# An antibody Fv against a Streptomyces acyl carrier protein

The surface that our antibody covered took in helical stretches and an adjoining loop of its target, an acyl carrier protein from Streptomyces. It mixed acidic side chains with nonpolar patches and exposed backbone. All structures and binding effects here were model predictions, and experiments might show something different.

The target: MTDAVFDTVRDCAVEVLQVAPDEVTEDAVFTEHLGATSLTLVELIMAIEEASGVDLPDTGVESVRTVRDACELVRGRL

The starting Fv: VH: QVQLQESGPGLVAPSQSLSITCTVSGFSLTKYTVNWVRQPPGKGLEWLGMISALGVTYYNSALKSRLSISKDNSKSQVFLKMNSLHTDDTARYYCARGKVLSPAYWGQGTTVTVSS VL: DIVLTQSPASLSASVGETVTITCRASGNVRKYLAWYQQKQGKSPQLLVYYASLLGDGVPSRFSGSGSGTQYSLKINSLQPDDFGSYYCQHLRAGPRTFGGGTKLEIK

The predicted pose of the binder on its target:
Amino acid sequence: MTDAVFDTVRDCAVEVLQVAPDEVTEDAVFTEHLGATSLTLVELIMAIEEASGVDLPDTGVESVRTVRDACELVRGRL
Amino acid sequence: QVQLQESGPGLVAPSQSLSITCTVSGFSLTKYTVNWVRQPPGKGLEWLGMISALGVTYYNSALKSRLSISKDNSKSQVFLKMNSLHTDDTARYYCARGKVLSPAYWGQGTTVTVSS
Amino acid sequence: DIVLTQSPASLSASVGETVTITCRASGNVRKYLAWYQQKQGKSPQLLVYYASLLGDGVPSRFSGSGSGTQYSLKINSLQPDDFGSYYCQHLRAGPRTFGGGTKLEIK
Repeated sequence: MTDAVFDTVRDCAVEVLQVAPDEVTEDAVFTEHLGATSLTLVELIMAIEEASGVDLPDTGVESVRTVRDACELVRGRL
Repeated sequence: QVQLQESGPGLVAPSQSLSITCTVSGFSLTKYTVNWVRQPPGKGLEWLGMISALGVTYYNSALKSRLSISKDNSKSQVFLKMNSLHTDDTARYYCARGKVLSPAYWGQGTTVTVSS
Repeated sequence: DIVLTQSPASLSASVGETVTITCRASGNVRKYLAWYQQKQGKSPQLLVYYASLLGDGVPSRFSGSGSGTQYSLKINSLQPDDFGSYYCQHLRAGPRTFGGGTKLEIK
């Protein structure tokens, strides 16, 4: 069974952070495990907003540590 | 290589409907939002609307009652429909895909003239 | 919808001068603002995204700045190839409105 939100977030992470898809698990920490910087995390949040069509909260960059965090923000706004 | 190409009718009579197809290549519509933008001759850019990877649509609120955006992911096509055309709808119509939200990949546009 | 007001609407300047174009938003756009250059007869080209980051291949004499409701595009050492129209655009997932544009003419 597919999870379209997770697939979207994973695909954004693969493209923006240049990681392999299998590195992107729900528990992965963007900065520690996926190599995100402050700049690439902003770009990732923007890419997720673009792909999902939802506006994430102003605190999105500050509140997103894990892939699960990002997915939960998107789901809460659909 | 990311490419977008608009295809439209060229000339349309007032009160009729406009249909434009944006055919994309080099990326998947399941991963990116596509925007529609128009530009009347000698005028500025006007954002018309968008459809997201997840199928969420937003429209320019002034035009919302006349606009419909849809897509077919398997055909790599995005569709713009505008009803009840006026001569003021004469413009070059673009589709564009973002790079980190910002539309960085633009089609060359297609000119639509609304005239009797 | 957020309204973007660009100023000036038109501007003439000489090669080598520095010019600044402003974009004022009717609400806080949180740096979700881009700048585009459009040459006559061409599609727009992205110059700046996220208020201050340069697009691919954009010369460093272009710079963007701002936060909240006030944003600027600065062009240092104006070149003949810089004439054309410039637009700001608000870039949240909802309405992505453009400013009215600034026409830059080289003397």

Numbering ran sequentially along each chain; antibody residues are marked VH or VL, and unmarked ones are the target's. Each mutant was built on, and compared with, the best design so far, which we call the template.

## VH Y58F

We began in CDR-H2, where VH Y58 hydrogen-bonded to the backbone of G53. All told, the VH Y58F mutant was predicted to bind far more weakly. No reliable binding geometry emerged. Phenylalanine lacks only the hydroxyl, so that hydrogen bond probably mattered.

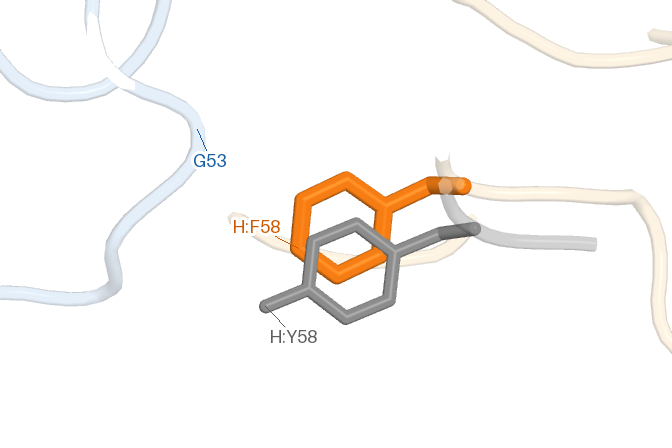
VH Y58F beside G53, with the old side chain gray, the new one orange and target residues blue. In every panel, a dashed line is a polar contact in that particular model; the description keeps to bonds found in a majority of the models.

## VH A53I, VH V100I and VL R30N

VH A53 met A51 through packing and a backbone hydrogen bond, VH V100 lay against M46, and VL R30 paired with D58. When VH A53I, VH V100I and VL R30N entered the template, predicted binding declined. Both isoleucines kept the old contacts, VH I100 also reached E50, and VL N30 hydrogen-bonded to D58. However, VH Y32 lost E15 and VL Y32 lost E49, perhaps outweighing new salt bridges elsewhere.

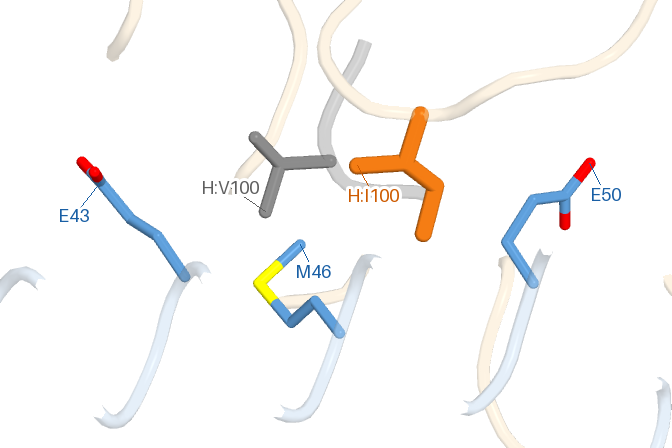
VH V100I with E43, M46 and E50.

## VH K31Y, VH Y32F and VL R30K

Here we examined VH K31Y, VH Y32F and VL R30K, whose original residues touched D11, E15 and D58, respectively. Modelled binding was diminished, and the complex could not be placed with confidence. Losing a positive charge and a hydroxyl near acidic residues may have contributed, though the replacements could not be separated.

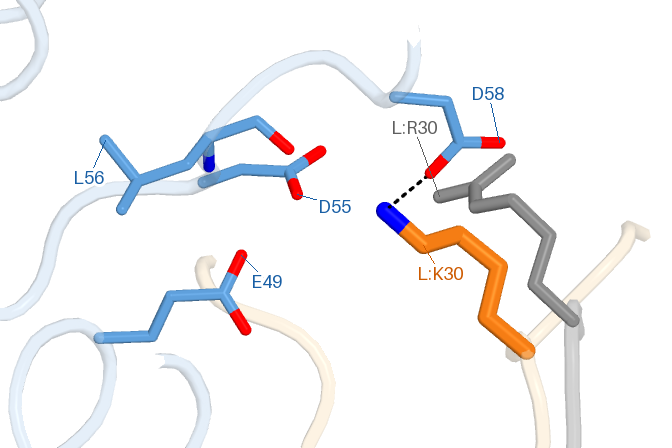
VL R30K with E49, D55, L56 and D58.

## VH S52G

VH S52, in CDR-H2, hydrogen-bonded to the backbone of the target's own S52. With VH S52G, the antibody was expected to bind much less tightly. Its position became uncertain, plausibly because glycine removed the hydroxyl and loosened the loop.

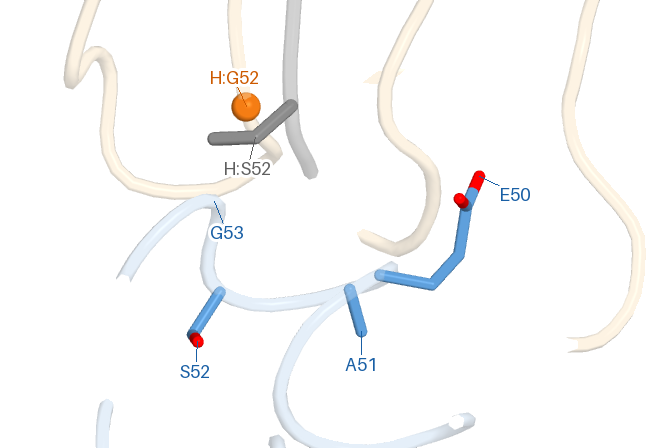
VH S52G with the target's E50, A51, S52 and G53.

## VH G98L

In CDR-H3, the backbone of VH G98 hydrogen-bonded to E50. All told, the VH G98L mutant was predicted to bind more strongly, and it became the template. The leucine only grazed E50, and VL R30 lost its packing against D58, so the contacts did not explain the gain. Replacing glycine may have steadied the loop.

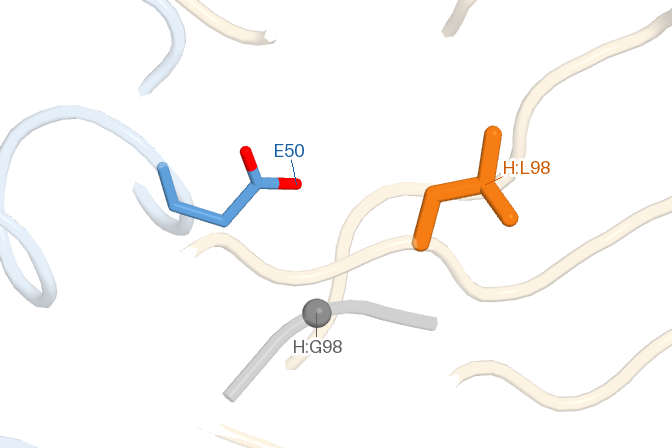
VH G98L beside E50.

## VH Y58F alongside VH L98

In this template, VH Y58 still hydrogen-bonded to the G53 backbone. When VH Y58F was introduced, computed binding declined. The phenylalanine scarcely reached G53, and VH V56 lost its contact there, although VH K99 gained contacts with E50. Again, the hydroxyl seemed to hold this edge of the interface.

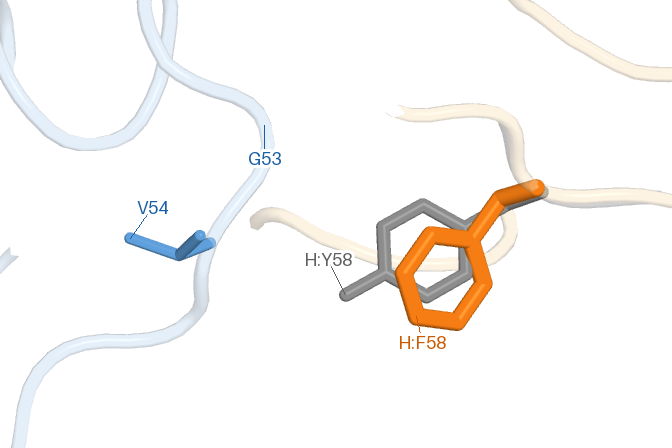
VH Y58F with G53 and V54.

## VH K31W, VH T33R and VH V56Q

Next came VH K31W, VH T33R and VH V56Q. The lysine had rested on D11, the threonine had hydrogen-bonded to the E50 backbone, and the valine had covered G53. Predicted binding was sharply diminished, leaving no dependable model of the complex. Three larger side chains may have crowded a close fit.

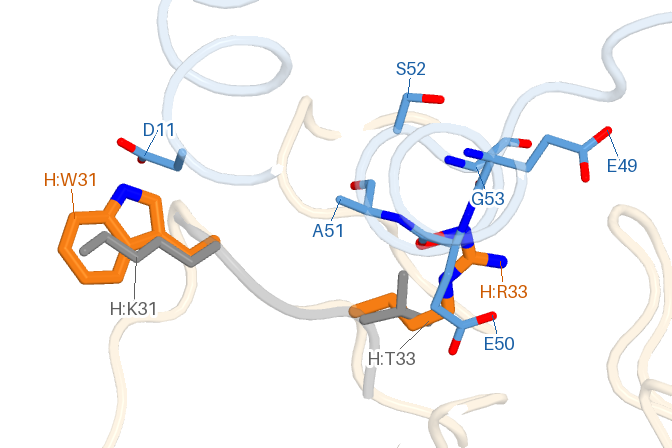
VH T33R and VH K31W with D11 and the target's stretch from E49 to G53.

## VH S52I

By now, VH S52 both hydrogen-bonded to and pressed against the target's S52. With VH S52I, the antibody was expected to bind far less tightly, and it found no settled orientation. Isoleucine, like glycine, offered no hydroxyl, and its branched bulk probably fitted poorly.

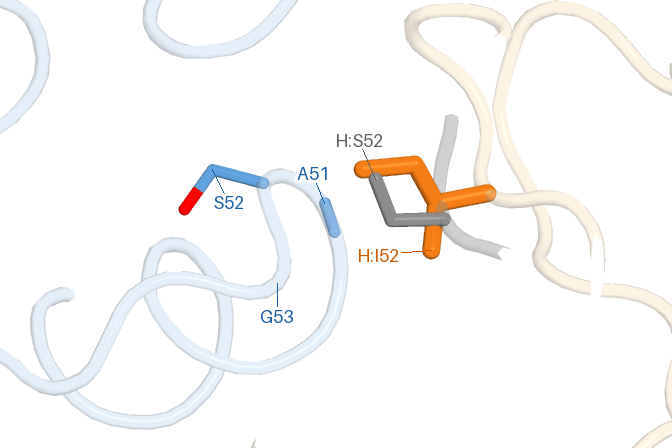
VH S52I with the target's A51, S52 and G53.

## VH V56P

VH V56, also in CDR-H2, sat against G53. All told, the VH V56P mutant was predicted to bind much more weakly, with no trustworthy geometry. Proline restricts the backbone and removes its amide hydrogen, so it may have distorted the loop.

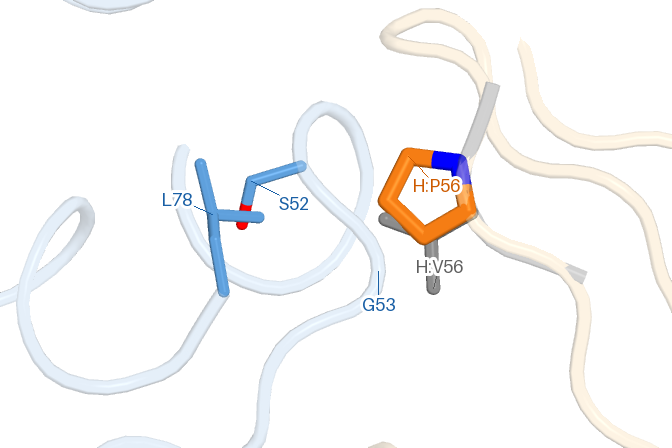
VH V56P with the target's S52, G53 and L78.

## VH Y32L, VH L54T and VL R92W

VH Y32 brushed E15, VH L54 nestled against the target's A4, V5 and S52, and VL R92 formed a salt bridge with D55. When VH Y32L, VH L54T and VL R92W went in together, predicted binding fell steeply. The interface could not be modelled reliably. Reduced nonpolar packing and a missing charge pair were both plausible causes.

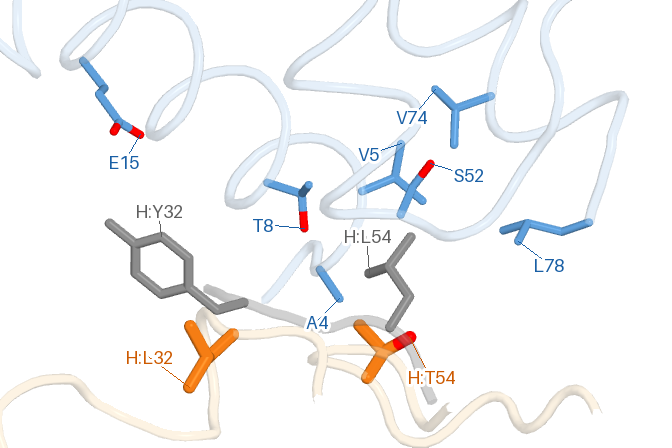
VH L54T and VH Y32L laid onto the template's pose, with target residues including A4, V5, E15 and S52.

## VH S52R

Here we examined VH S52R, replacing the serine that gripped the target's S52 backbone. Computed binding was diminished. The antibody shifted: the arginine formed salt bridges with D11 and E15, and VH K31 moved from D11 to Q18. Meanwhile, VH T33 and VH A53 lost their hydrogen bonds to the E50 and A51 backbone. The new charge pairs apparently could not repay the loss of the original fit.

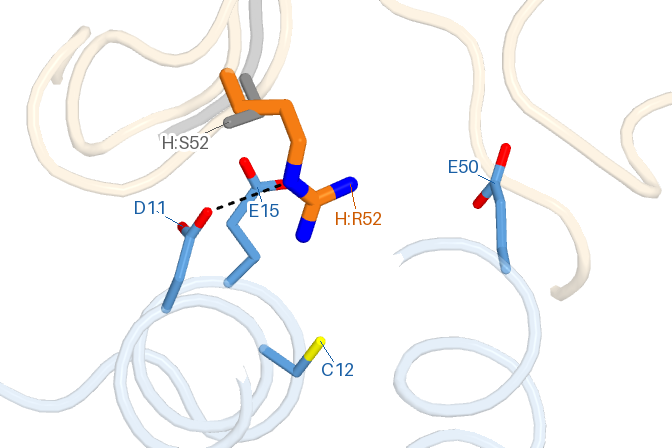
VH S52R with D11, C12, E15 and E50, the template laid onto the mutant's pose.

## VH S52V, VL Y32R and VL G94S

VH S52 held the target's S52, VL Y32 lay on M46 and hydrogen-bonded to E49, and VL G94 made no lasting contact. With VH S52V, VL Y32R and VL G94S, the antibody was expected to bind less tightly. The valine touched the target's A51 and S52 without a hydrogen bond. The arginine kept M46 and paired with E49, while VL S94 stayed unengaged. The missing VH hydroxyl was again a suspect, though not isolated here.

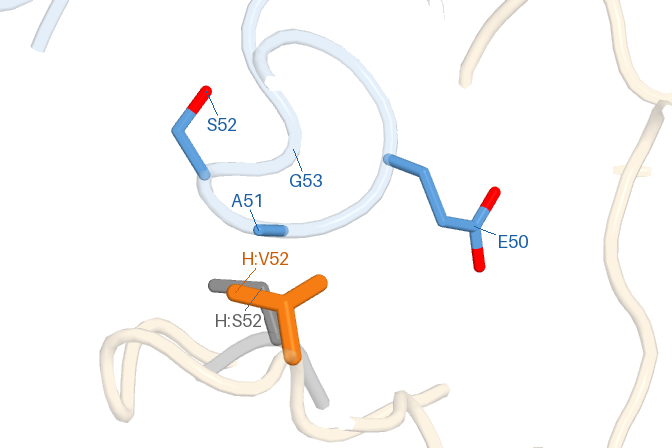
VH S52V with the target's E50, A51, S52 and G53.

## VH L101T, VL Y50R and VL R92Q

VH L101 covered E43 and M46, VL Y50 also leaned on M46, and VL R92 paired with D55. All told, the mutant combining VH L101T, VL Y50R and VL R92Q was predicted to bind more weakly. The threonine only skimmed E15 and A47, the glutamine had no stable partner, and VL R50 paired with E43. That salt bridge probably could not offset uncovering M46 and releasing D55.

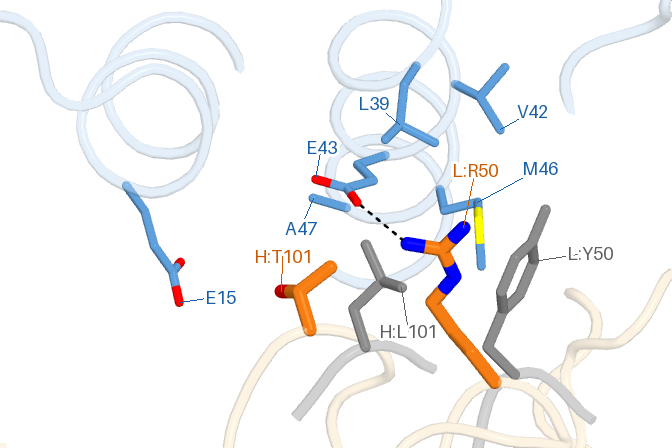
VH L101T and VL Y50R with target residues including E15, E43, M46 and A47.

## VH K99A

VH K99, in CDR-H3, formed a salt bridge with E15. When VH K99A was introduced, predicted binding improved, and this mutant became the template. The alanine made no persistent contact, so the interface offered no direct explanation. Perhaps confining and desolvating the flexible lysine had cost more than its salt bridge returned.

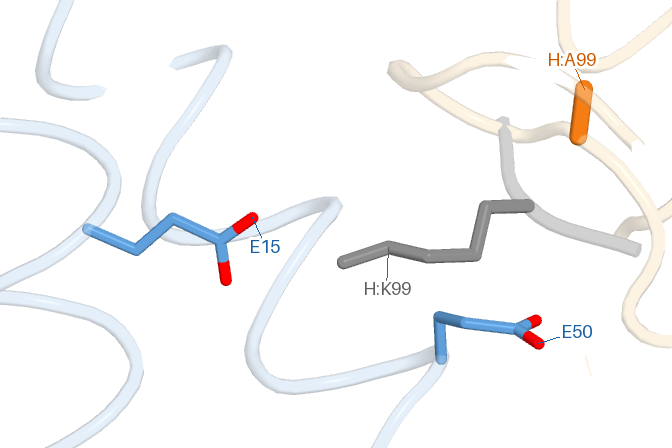
VH K99A with E15 and E50.

## VL Y32R

Here we examined VL Y32R alone, where the CDR-L1 tyrosine lay across M46 and E49 and hydrogen-bonded to the latter. Modelled binding was diminished. The arginine paired with E49 and D58 but left M46, and VL R30 lost its own bridge to E49. Despite new VL contacts with L39 and E43, a ring offering both packing and a hydrogen bond seemed to suit this spot better than another charge.

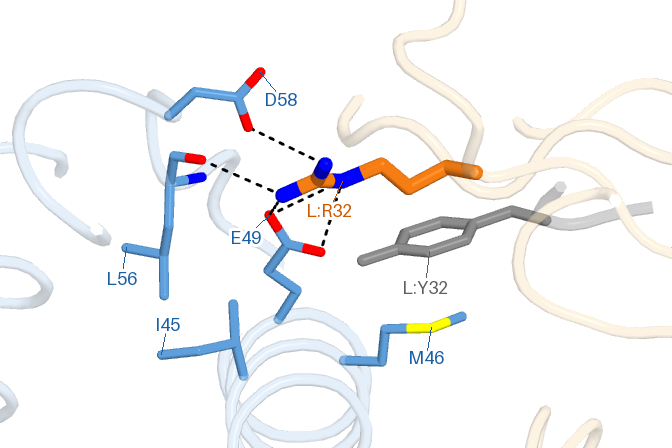
VL Y32R with I45, M46, E49, L56 and D58.

## VH Y32H, VH M50Y and VH S102A

VH Y32 hydrogen-bonded to E15, VH M50 just reached G53, and VH S102 had no regular partner. With VH Y32H, VH M50Y and VH S102A, the antibody was expected to bind more tightly, and all three were carried forward. Neither VH H32 nor VH A102 steadily touched the target. VH Y50 settled against G53 and hydrogen-bonded to its backbone, while VH Y58 lost that bond and VH V56 moved to V54. The new tyrosine was a plausible contributor, but it was never tested alone.

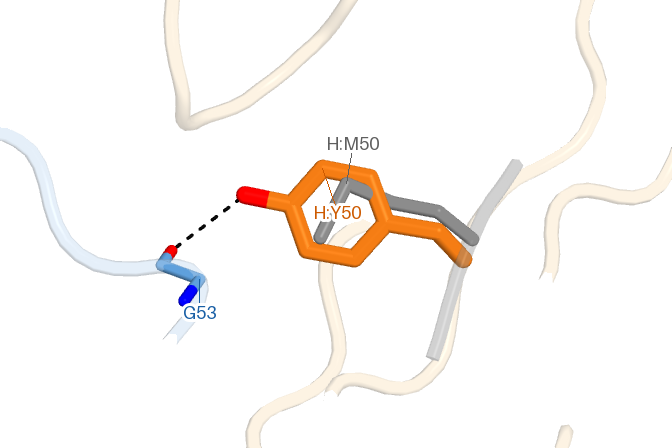
VH M50Y beside G53.

## VH L98E

VH L98 lay at the fringe of E50. All told, the VH L98E mutant was predicted to bind far more weakly, with no convincing placement on the target. Unlike glycine or leucine, glutamate brought a negative charge near E50, making repulsion a likely cause.

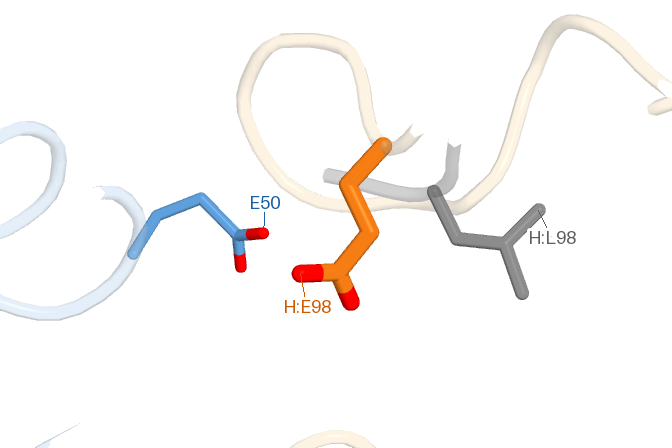
VH L98E laid onto the template's pose, beside E50.

## VH K31V

VH K31, in CDR-H1, rested against D11. When VH K31V entered the template, computed binding declined. The valine made only glancing contact with D11 and A51, presumably lacking the reach and positive charge that suited lysine to the aspartate.

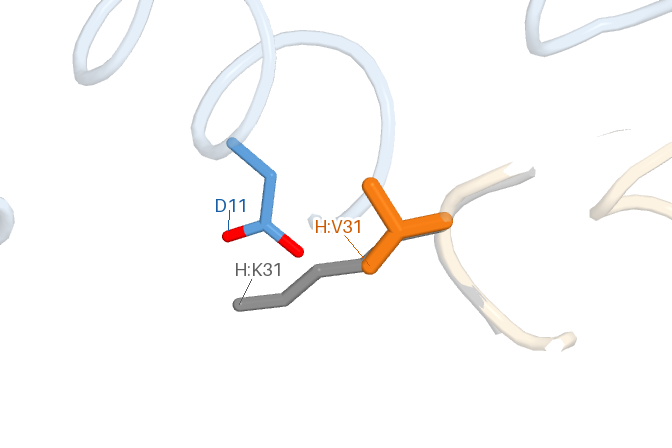
VH K31V beside D11.

## The resulting Fv

The best design carried VH Y32H, M50Y, G98L, K99A and S102A, with VL unchanged. It was predicted to bind far better than the starting Fv, through a confidently modelled interface.

Its sequence: VH: QVQLQESGPGLVAPSQSLSITCTVSGFSLTKHTVNWVRQPPGKGLEWLGYISALGVTYYNSALKSRLSISKDNSKSQVFLKMNSLHTDDTARYYCARLAVLAPAYWGQGTTVTVSS VL: DIVLTQSPASLSASVGETVTITCRASGNVRKYLAWYQQKQGKSPQLLVYYASLLGDGVPSRFSGSGSGTQYSLKINSLQPDDFGSYYCQHLRAGPRTFGGGTKLEIK

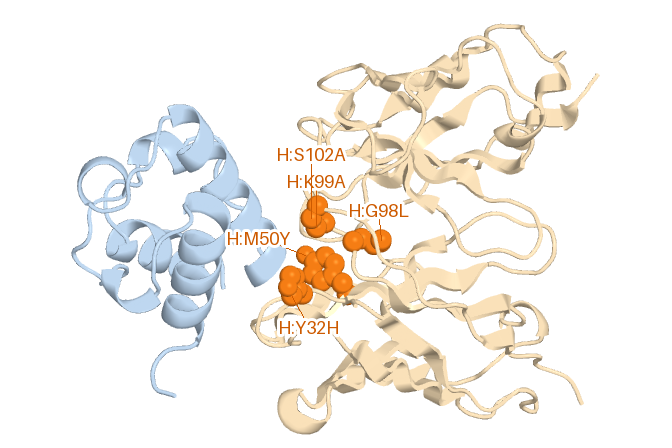
The whole final complex, with the target pale blue, the antibody pale orange and side chains that differ from the start as orange spheres.

## What this target wanted

The predictions favored a close fit along the target backbone from E50 to G53. That meant small hydroxyl side chains at VH T33 and especially VH S52, a backbone hydrogen bond from VH A53, and a tyrosine reaching G53, finally VH Y50. Nonpolar packing came from VH L54 on A4 and V5, VH V56 and VL A93 on V54, and VH V100, VH L101, VL Y32 and VL Y50 around M46.

Positive charge was favored in particular places: VH K31 by D11, VL R92 at D55, VL R96 at E50, and VL R30 among E49, D55 and D58. In CDR-H3, the models preferred leucine at VH 98 and alanine at VH 99, and the contacts with E15 proved dispensable.

The predictions argued against replacing VH S52, putting proline at VH 56 or glutamate at VH 98, and trading the packing around M46 for more arginines. Even on this acidic surface, an extra salt bridge did not ensure tighter predicted binding.